# Mutations in a minibinder against Pseudoscardovia thiamine-phosphate synthase

The surface that the binder covered on Pseudoscardovia thiamine-phosphate synthase was formed by helices and their adjoining loops. It combined a tryptophan, leucines and alanines with a histidine and charged aspartate and arginine side chains. All structures and binding changes here were computed, and none was measured in the lab.

Target sequence: MNNPTENPMNDTQNPTSDSAAAAPAPFDGARNRERIRRAMTAYFVLGPQDVEPLGRTVLDAVKQALAGGITFLQLRAKPGDAGDILELARQISAILPQGEPGIDRPYFVIDDRVDVAWAARQEGLKVDGVHVGQTDLPVRHVRALLGDDAVIGLSTGSVAEAQAAAPLADIIDYVGIGPYHDTISKADAPDGLGAERFAAVSRAARPLPNCAIGGVTPEDAPQIAANGGDGLCVISFICRAPSIEHAAYELRSAWENAR

Starting minibinder, 82 residues: MDEDEDEDEDAEEEEDSEEERIFKDISKYFLKQFKKIIKENDKEGLKILYEILEALVKRFPGNEEFKQFIKEILPKIKEHLS

Here is the predicted structure of the unmutated complex.
Amino acid sequence: MNNPTENPMNDTQNPTSDSAAAAPAPFDGARNRERIRRAMTAYFVLGPQDVEPLGRTVLDAVKQALAGGITFLQLRAKPGDAGDILELARQISAILPQGEPGIDRPYFVIDDRVDVAWAARQEGLKVDGVHVGQTDLPVRHVRALLGDDAVIGLSTGSVAEAQAAAPLADIIDYVGIGPYHDTISKADAPDGLGAERFAAVSRAARPLPNCAIGGVTPEDAPQIAANGGDGLCVISFICRAPSIEHAAYELRSAWENAR
Amino acid sequence: MDEDEDEDEDAEEEEDSEEERIFKDISKYFLKQFKKIIKENDKEGLKILYEILEALVKRFPGNEEFKQFIKEILPKIKEHLS
């Protein structure tokens, strides 16, 4: 009646692992590069500013998006006190499934506020890390502050920025590449990257996982996948949809069919 | 040209210099957050900042410049938390 096939766990919790002075071990768990690459599939970004004008709440939008099968979540609260952002993170963490990000639940990161992400992780919330822009705290310092197990994403909008990010693949875990389309919805020619420039940026960012952001919809999935993309990142496509759950499902399905 | 000796001991100073550079940048970042938090009367943000600074002291106990920064800012944080 015994099950002899139980795998031994590598439970190295000794305090002498000395991550402060030496390079960290290869990335396992939440920072596994291929796990993060797959988690780029359906990346949802939202904050109060994206849903409250529509009579929706962040928490209800997240519940519906989770039911639709998003794979990555970012809390991006524009104006907001640290306490407000942290309280939203508590609410979101409470409804996230138990288990490992990228396996049992979506990844969850906080935009910009490295201090809030740090506090959330000290409380034991399911906040896996941060996403930061080019003018924020340098990513080496973000890594030093959050530790070796935090997920760090970086916004990247050009070949030059991607070329600078690629050598930091031991420090950061993914890039968001955008804007893909014109962020001002004009009938004029788009000023976004488009497929050709996206391909150049994605190639320059290797080996980092990426997601395409900036006006993307499920219709873009085949083109983005063909040009080195790893997933789709949206705000309004999900936040403004008549059914948030269905929009999240559409996003995920379109990527899974196109890759 | 007698100002420069062999600086093999500088390897240890180079390590401290790199760690010091990181802490200077982190300290500047948190000083900006502290000023913003005080201006906005954000007590939860101030509590978060206090907890981060305490944790950083524990994580890097040998950094003298960071200890000095903490000695200067921590009493101000506690005063506003009271």

Each mutant was made from the current lead, the best design up to that point, and compared with it. The first lead was the starting design, which could not be placed reliably on the target.

## Asp25→Trp and Asp42→Arg

The mutant with Asp25→Trp and Asp42→Arg scored below the starting design. It exchanged acidic side chains for a bulky aromatic in the binder's first helix and a positive charge in the following loop. Neither design had a dependable pose, so contacts could not explain the drop.

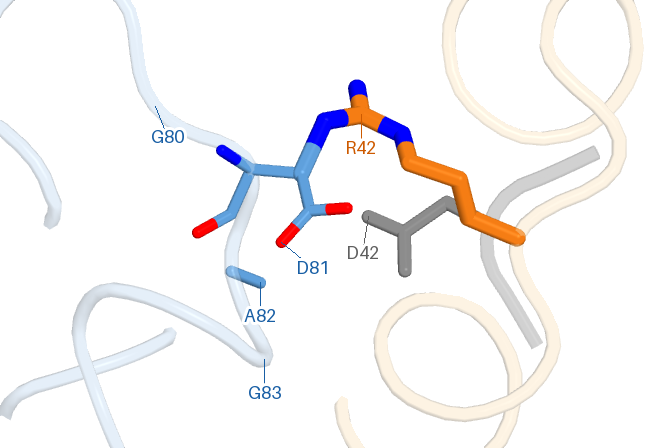
Asp42→Arg beside target Asp81, Ala82 and Gly83, with the old side chain in gray, the new one in orange and target residues in blue. These views use one predicted model apiece and draw its polar contacts as dashes; a bond that most other predictions lack is treated as absent in the text.

## Glu44→Leu

Glu44→Leu, in the binder's second helix, was predicted to be neutral. Replacing a carboxylate with a hydrophobic group left the binder's placement uncertain, and the mutation was not kept.

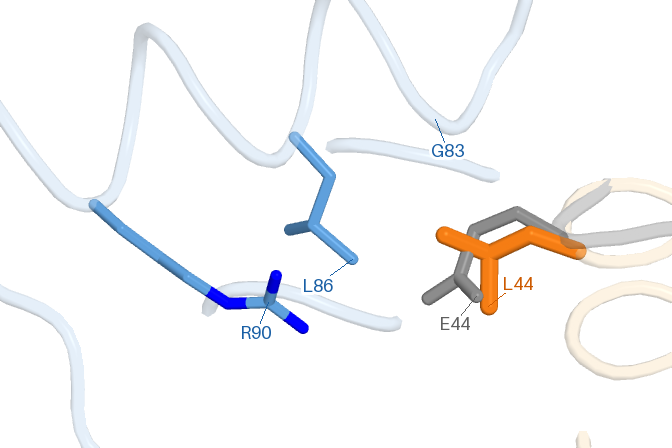
Glu44→Leu with target Gly83, Leu86 and Arg90.

## Tyr50→Leu

The Tyr50→Leu mutant scored about level with the current lead. The second helix lost an aromatic ring and its hydroxyl without acquiring a defined place on the target, so Tyr50 stayed.

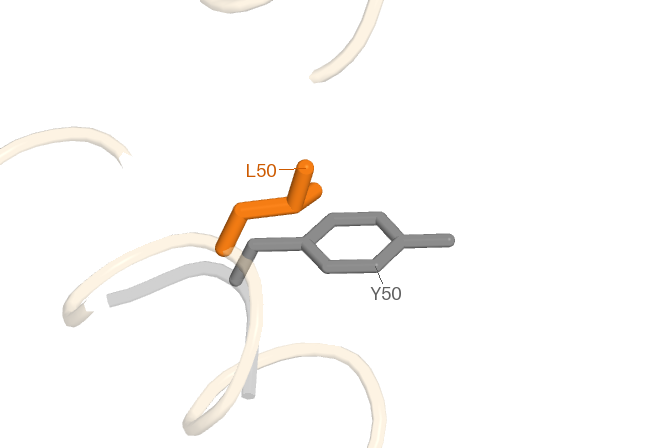
Tyr50→Leu, with no target residue near enough to be drawn.

## Gly45→Ile and Ala55→Ile

The predicted effect of Gly45→Ile with Ala55→Ile was negative. Both put branched hydrophobic side chains in place of small residues on the second helix. The complex remained too uncertain to show whether either caused crowding, and both were dropped.

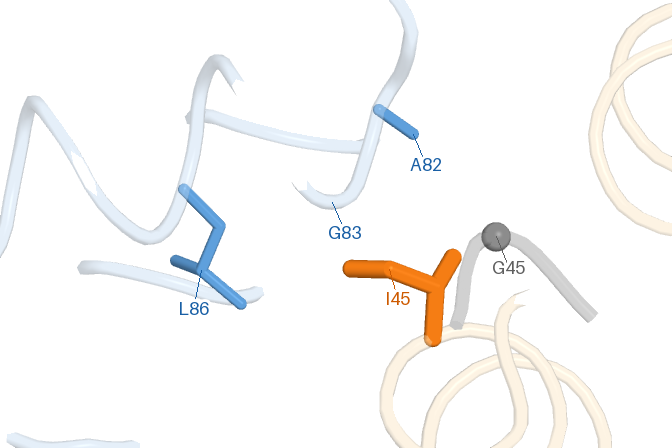
Gly45→Ile near target Ala82, Gly83 and Leu86.

## Asp25→Met and Ile52→Phe

Together, Asp25→Met and Ile52→Phe made little difference to predicted binding. The first helix lost a charge and the second gained an aromatic ring, but no convincing pose emerged. The starting design remained the lead.

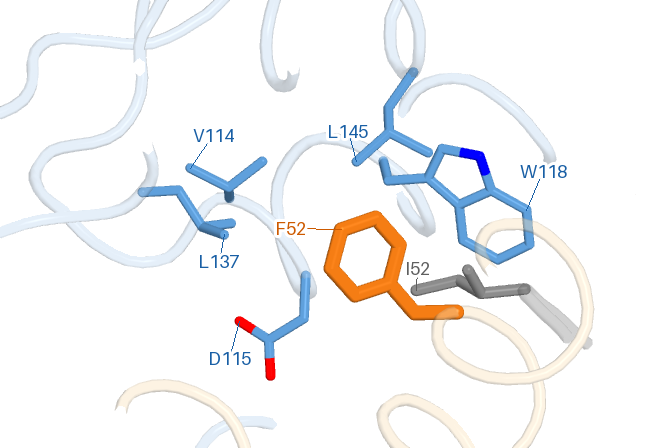
Ile52→Phe among target Val114, Asp115, Trp118, Leu137 and Leu145.

## Ile22→Val and Asp42→Leu

With Ile22→Val and Asp42→Leu, the binder was predicted to bind worse. The pair shortened a first-helix side chain and made a loop position hydrophobic. There were no trustworthy contacts to interpret, and neither mutation was retained.

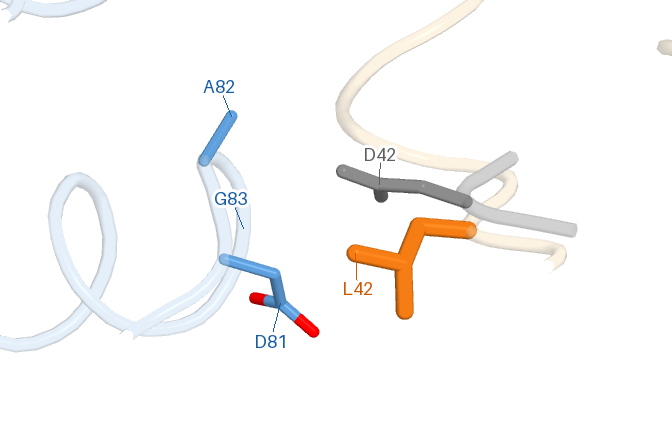
Asp42→Leu next to target Asp81, Ala82 and Gly83.

## Ile48→Phe and Arg59→Phe

The combination of Ile48→Phe and Arg59→Phe was predicted to be deleterious. Aromatic rings at these second-helix positions did not settle the binder onto the target. The cause of the decline was unclear, and the lead was unchanged.

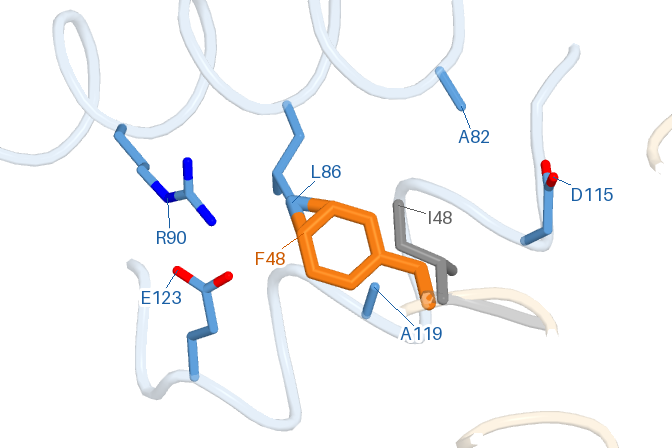
Ile48→Phe with target Ala82, Leu86, Asp115 and Ala119 among its neighbours.

## Ile52→Phe

On its own, Ile52→Phe scored far above the starting design and became the current lead. The binder now had a well-defined pose, in which Phe52 on the second helix lay against target Asp115, Trp118 and Leu145. A broad, flat ring probably filled the space between the tryptophan and leucine better than isoleucine could.

The same mutation had been neutral alongside Asp25→Met, which implied that methionine at binder position 25 cancelled the gain. A neutral pair could therefore conceal a useful mutation.

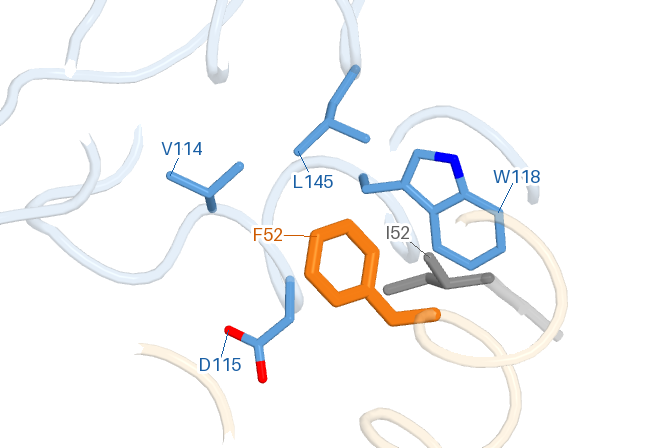
Ile52→Phe with target Val114, Asp115, Trp118 and Leu145.

## Phe52→Tyr and Arg59→Ile

The mutant carrying Phe52→Tyr and Arg59→Ile was predicted to bind far worse and was set aside. In the lead, Phe52 met target Asp115, Trp118 and Leu145, while Arg59, late in the second helix, only grazed target Ala144. The mutant lost its reliable placement altogether. Burying tyrosine's hydroxyl without a suitable partner may have been costly, although that effect was not separated from the change at 59.

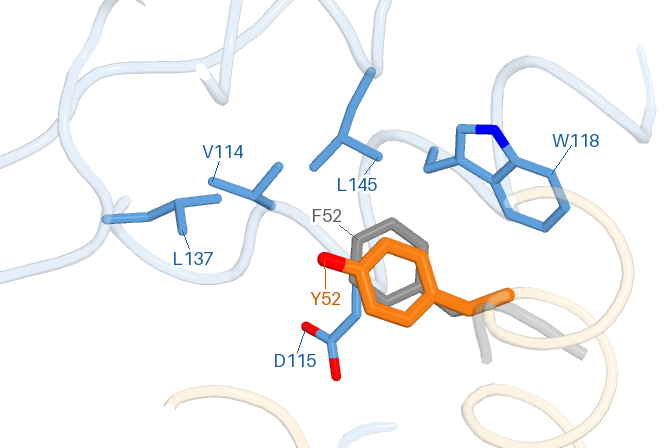
Phe52→Tyr amid target Val114, Asp115, Trp118, Leu137 and Leu145.

## Gln33→Asn and Arg59→Val

Gln33→Asn with Arg59→Val had a positive predicted effect, and both were carried forward. On the first helix, the shorter Asn33 preserved the hydrogen bond and packing that glutamine had made with target Arg113. Val59 rested against target Ala144 and Leu145, where arginine had merely brushed Ala144.

A compact hydrophobic residue plausibly suited that nonpolar patch, though neither mutation was tested alone. The tolerance of valine also hinted that tyrosine, more than the valine-like Ile59, had hurt the previous mutant.

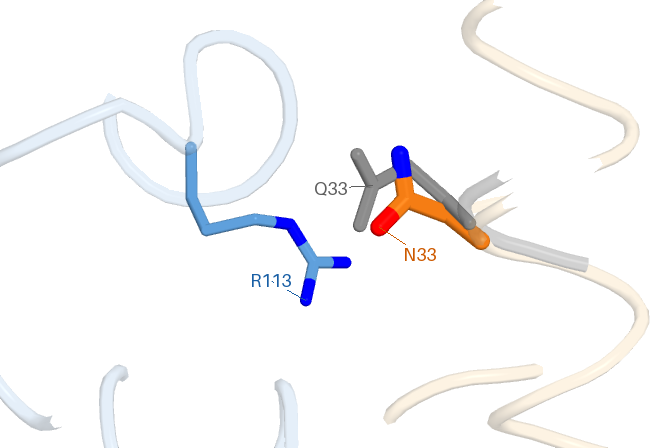
Gln33→Asn beside target Arg113.

## Asn33→Trp and Phe52→Arg

Asn33→Trp and Phe52→Arg together were predicted to be strongly deleterious, so the lead stood. The mutations removed the amide that had hydrogen-bonded to target Arg113 and the ring that had met target Trp118 and Leu145, and no credible pose remained. A charge in that largely hydrophobic site, excess bulk at binder position 33, or both could have been responsible.

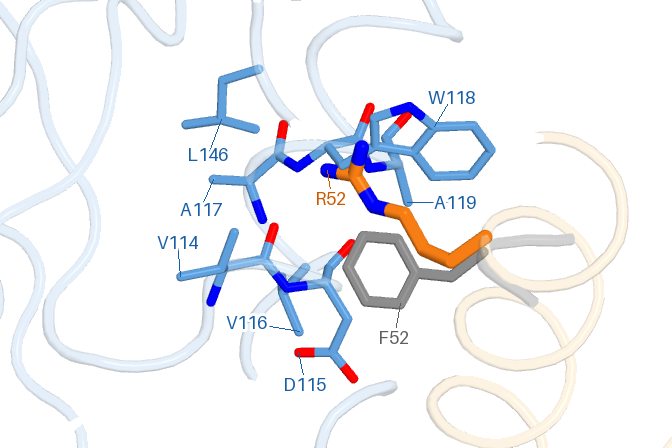
Phe52→Arg, with the mutant laid onto the earlier design's pose, near target Val114, Asp115, Trp118 and Ala119.

## Ile26→Ala

The single mutation Ile26→Ala scored far below the current lead and was discarded. This first-helix position made only glancing contact with target Leu137 both before and after, so local contacts did not explain so large a loss. Further along the helix, however, binder Asn33 lost its hydrogen bond and packing with target Arg113. Isoleucine's bulk may have held the helix in the orientation that this interaction needed.

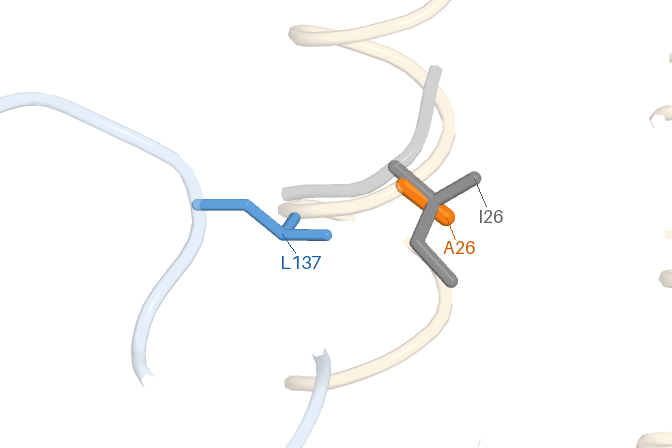
Ile26→Ala next to target Leu137.

## Ser17→Lys and Leu56→Ala

The Ser17→Lys and Leu56→Ala mutant was predicted to bind far better, and it took over as the lead. Position 17, in the first helix, had no persistent target contact as either serine or lysine. In the second helix, Leu56 had packed against target Leu145, which Ala56 hardly reached. Meanwhile binder Leu49 gained contact with target Asp115, and binder Phe60 with target Leu145.

Trimming position 56 may have let its neighbours settle closer to the target. An indirect contribution from Lys17 could not be excluded.

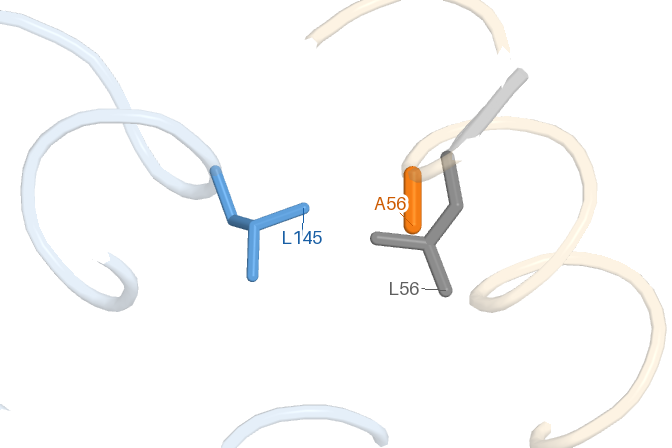
Leu56→Ala beside target Leu145.

## Asn33→Asp and Ile48→Thr

For Asn33→Asp with Ile48→Thr, the predicted effect was strongly negative, and neither was kept. Asn33 had hydrogen-bonded to target Arg113, whereas Asp33 sat near the like charge of target Asp115. On the second helix, Ile48 had spanned target Ala82, Leu86, Asp115 and Ala119, but the smaller, polar threonine reached only Ala119.

Binder Tyr29 also lost its packing and hydrogen bonds with target Asp115. Binder Glu44 came against target Leu86 but also near the negative target Glu123, and a new salt bridge from binder Lys36 to target Asp81 did not make up the difference. Charge repulsion and lost hydrophobic contact were both plausible causes.

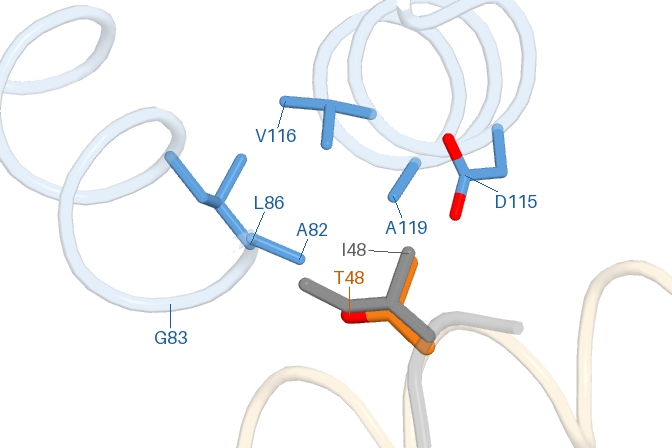
Ile48→Thr with target Ala82, Leu86, Asp115 and Ala119 among the residues shown.

## Glu18→Arg and Glu40→Asn

Glu18→Arg with Glu40→Asn, both in the first helix, was predicted to be neutral, leaving the lead in place. Neither residue at position 18 engaged the target steadily. Glu40 had lain against the like-charged target Asp81, and Asn40 kept that contact while forming a hydrogen bond. The more favorable-looking chemistry brought no net gain for the pair, perhaps because water screened the original repulsion and competed for the new bond.

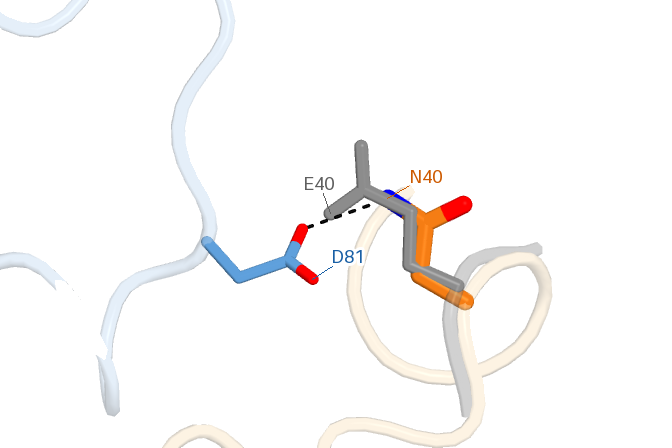
Glu40→Asn next to target Asp81.

## The final design and what the target wanted

The best design overall carried Ser17→Lys, Gln33→Asn, Ile52→Phe, Leu56→Ala and Arg59→Val. It scored far above the starting design and had a confidently predicted interface.

Final sequence: MDEDEDEDEDAEEEEDKEEERIFKDISKYFLKNFKKIIKENDKEGLKILYEFLEAAVKVFPGNEEFKQFIKEILPKIKEHLS

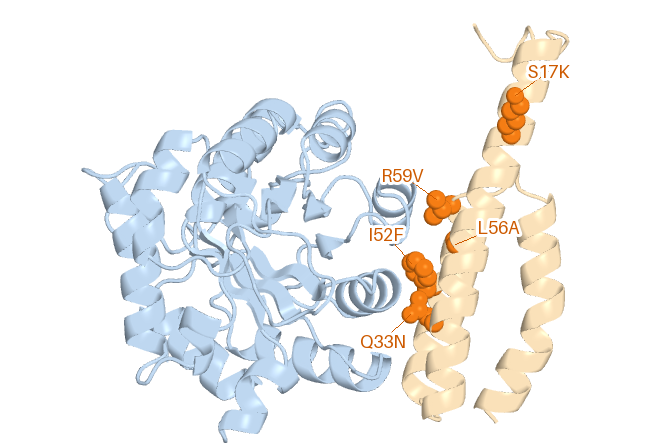
The whole final complex, with the target in pale blue, the binder in pale orange and side chains that differ from the start as orange spheres.

The predictions favored a hydrophobic face on the binder's second helix, centred on Phe52 against target Val114, Asp115, Trp118 and Leu145. On one side, the aliphatic Ile48 covered target Ala82, Leu86 and Ala119. On the other, compact Val59 and the loop residue Phe60 covered target Ala144 and Leu145, with a small residue at binder position 56 apparently making room.

On the first helix, they favored uncharged hydrogen-bonding groups facing the target's charges: Tyr29 to target Asp115 and the nearby backbone, and an amide at 33 to target Arg113. Hydrophobic bulk at binder position 26, by target Leu137, mattered more than its light contact suggested. Binder Asp25, which hydrogen-bonded to target His141 in the final model, also appeared worth keeping.

The clearest changes to avoid were alanine at binder position 26 and, alongside Phe52, methionine at 25. The predictions also went against a hydroxyl or charge at 52, aspartate or tryptophan at 33, and threonine or phenylalanine at 48, although each of these was tried only with another mutation.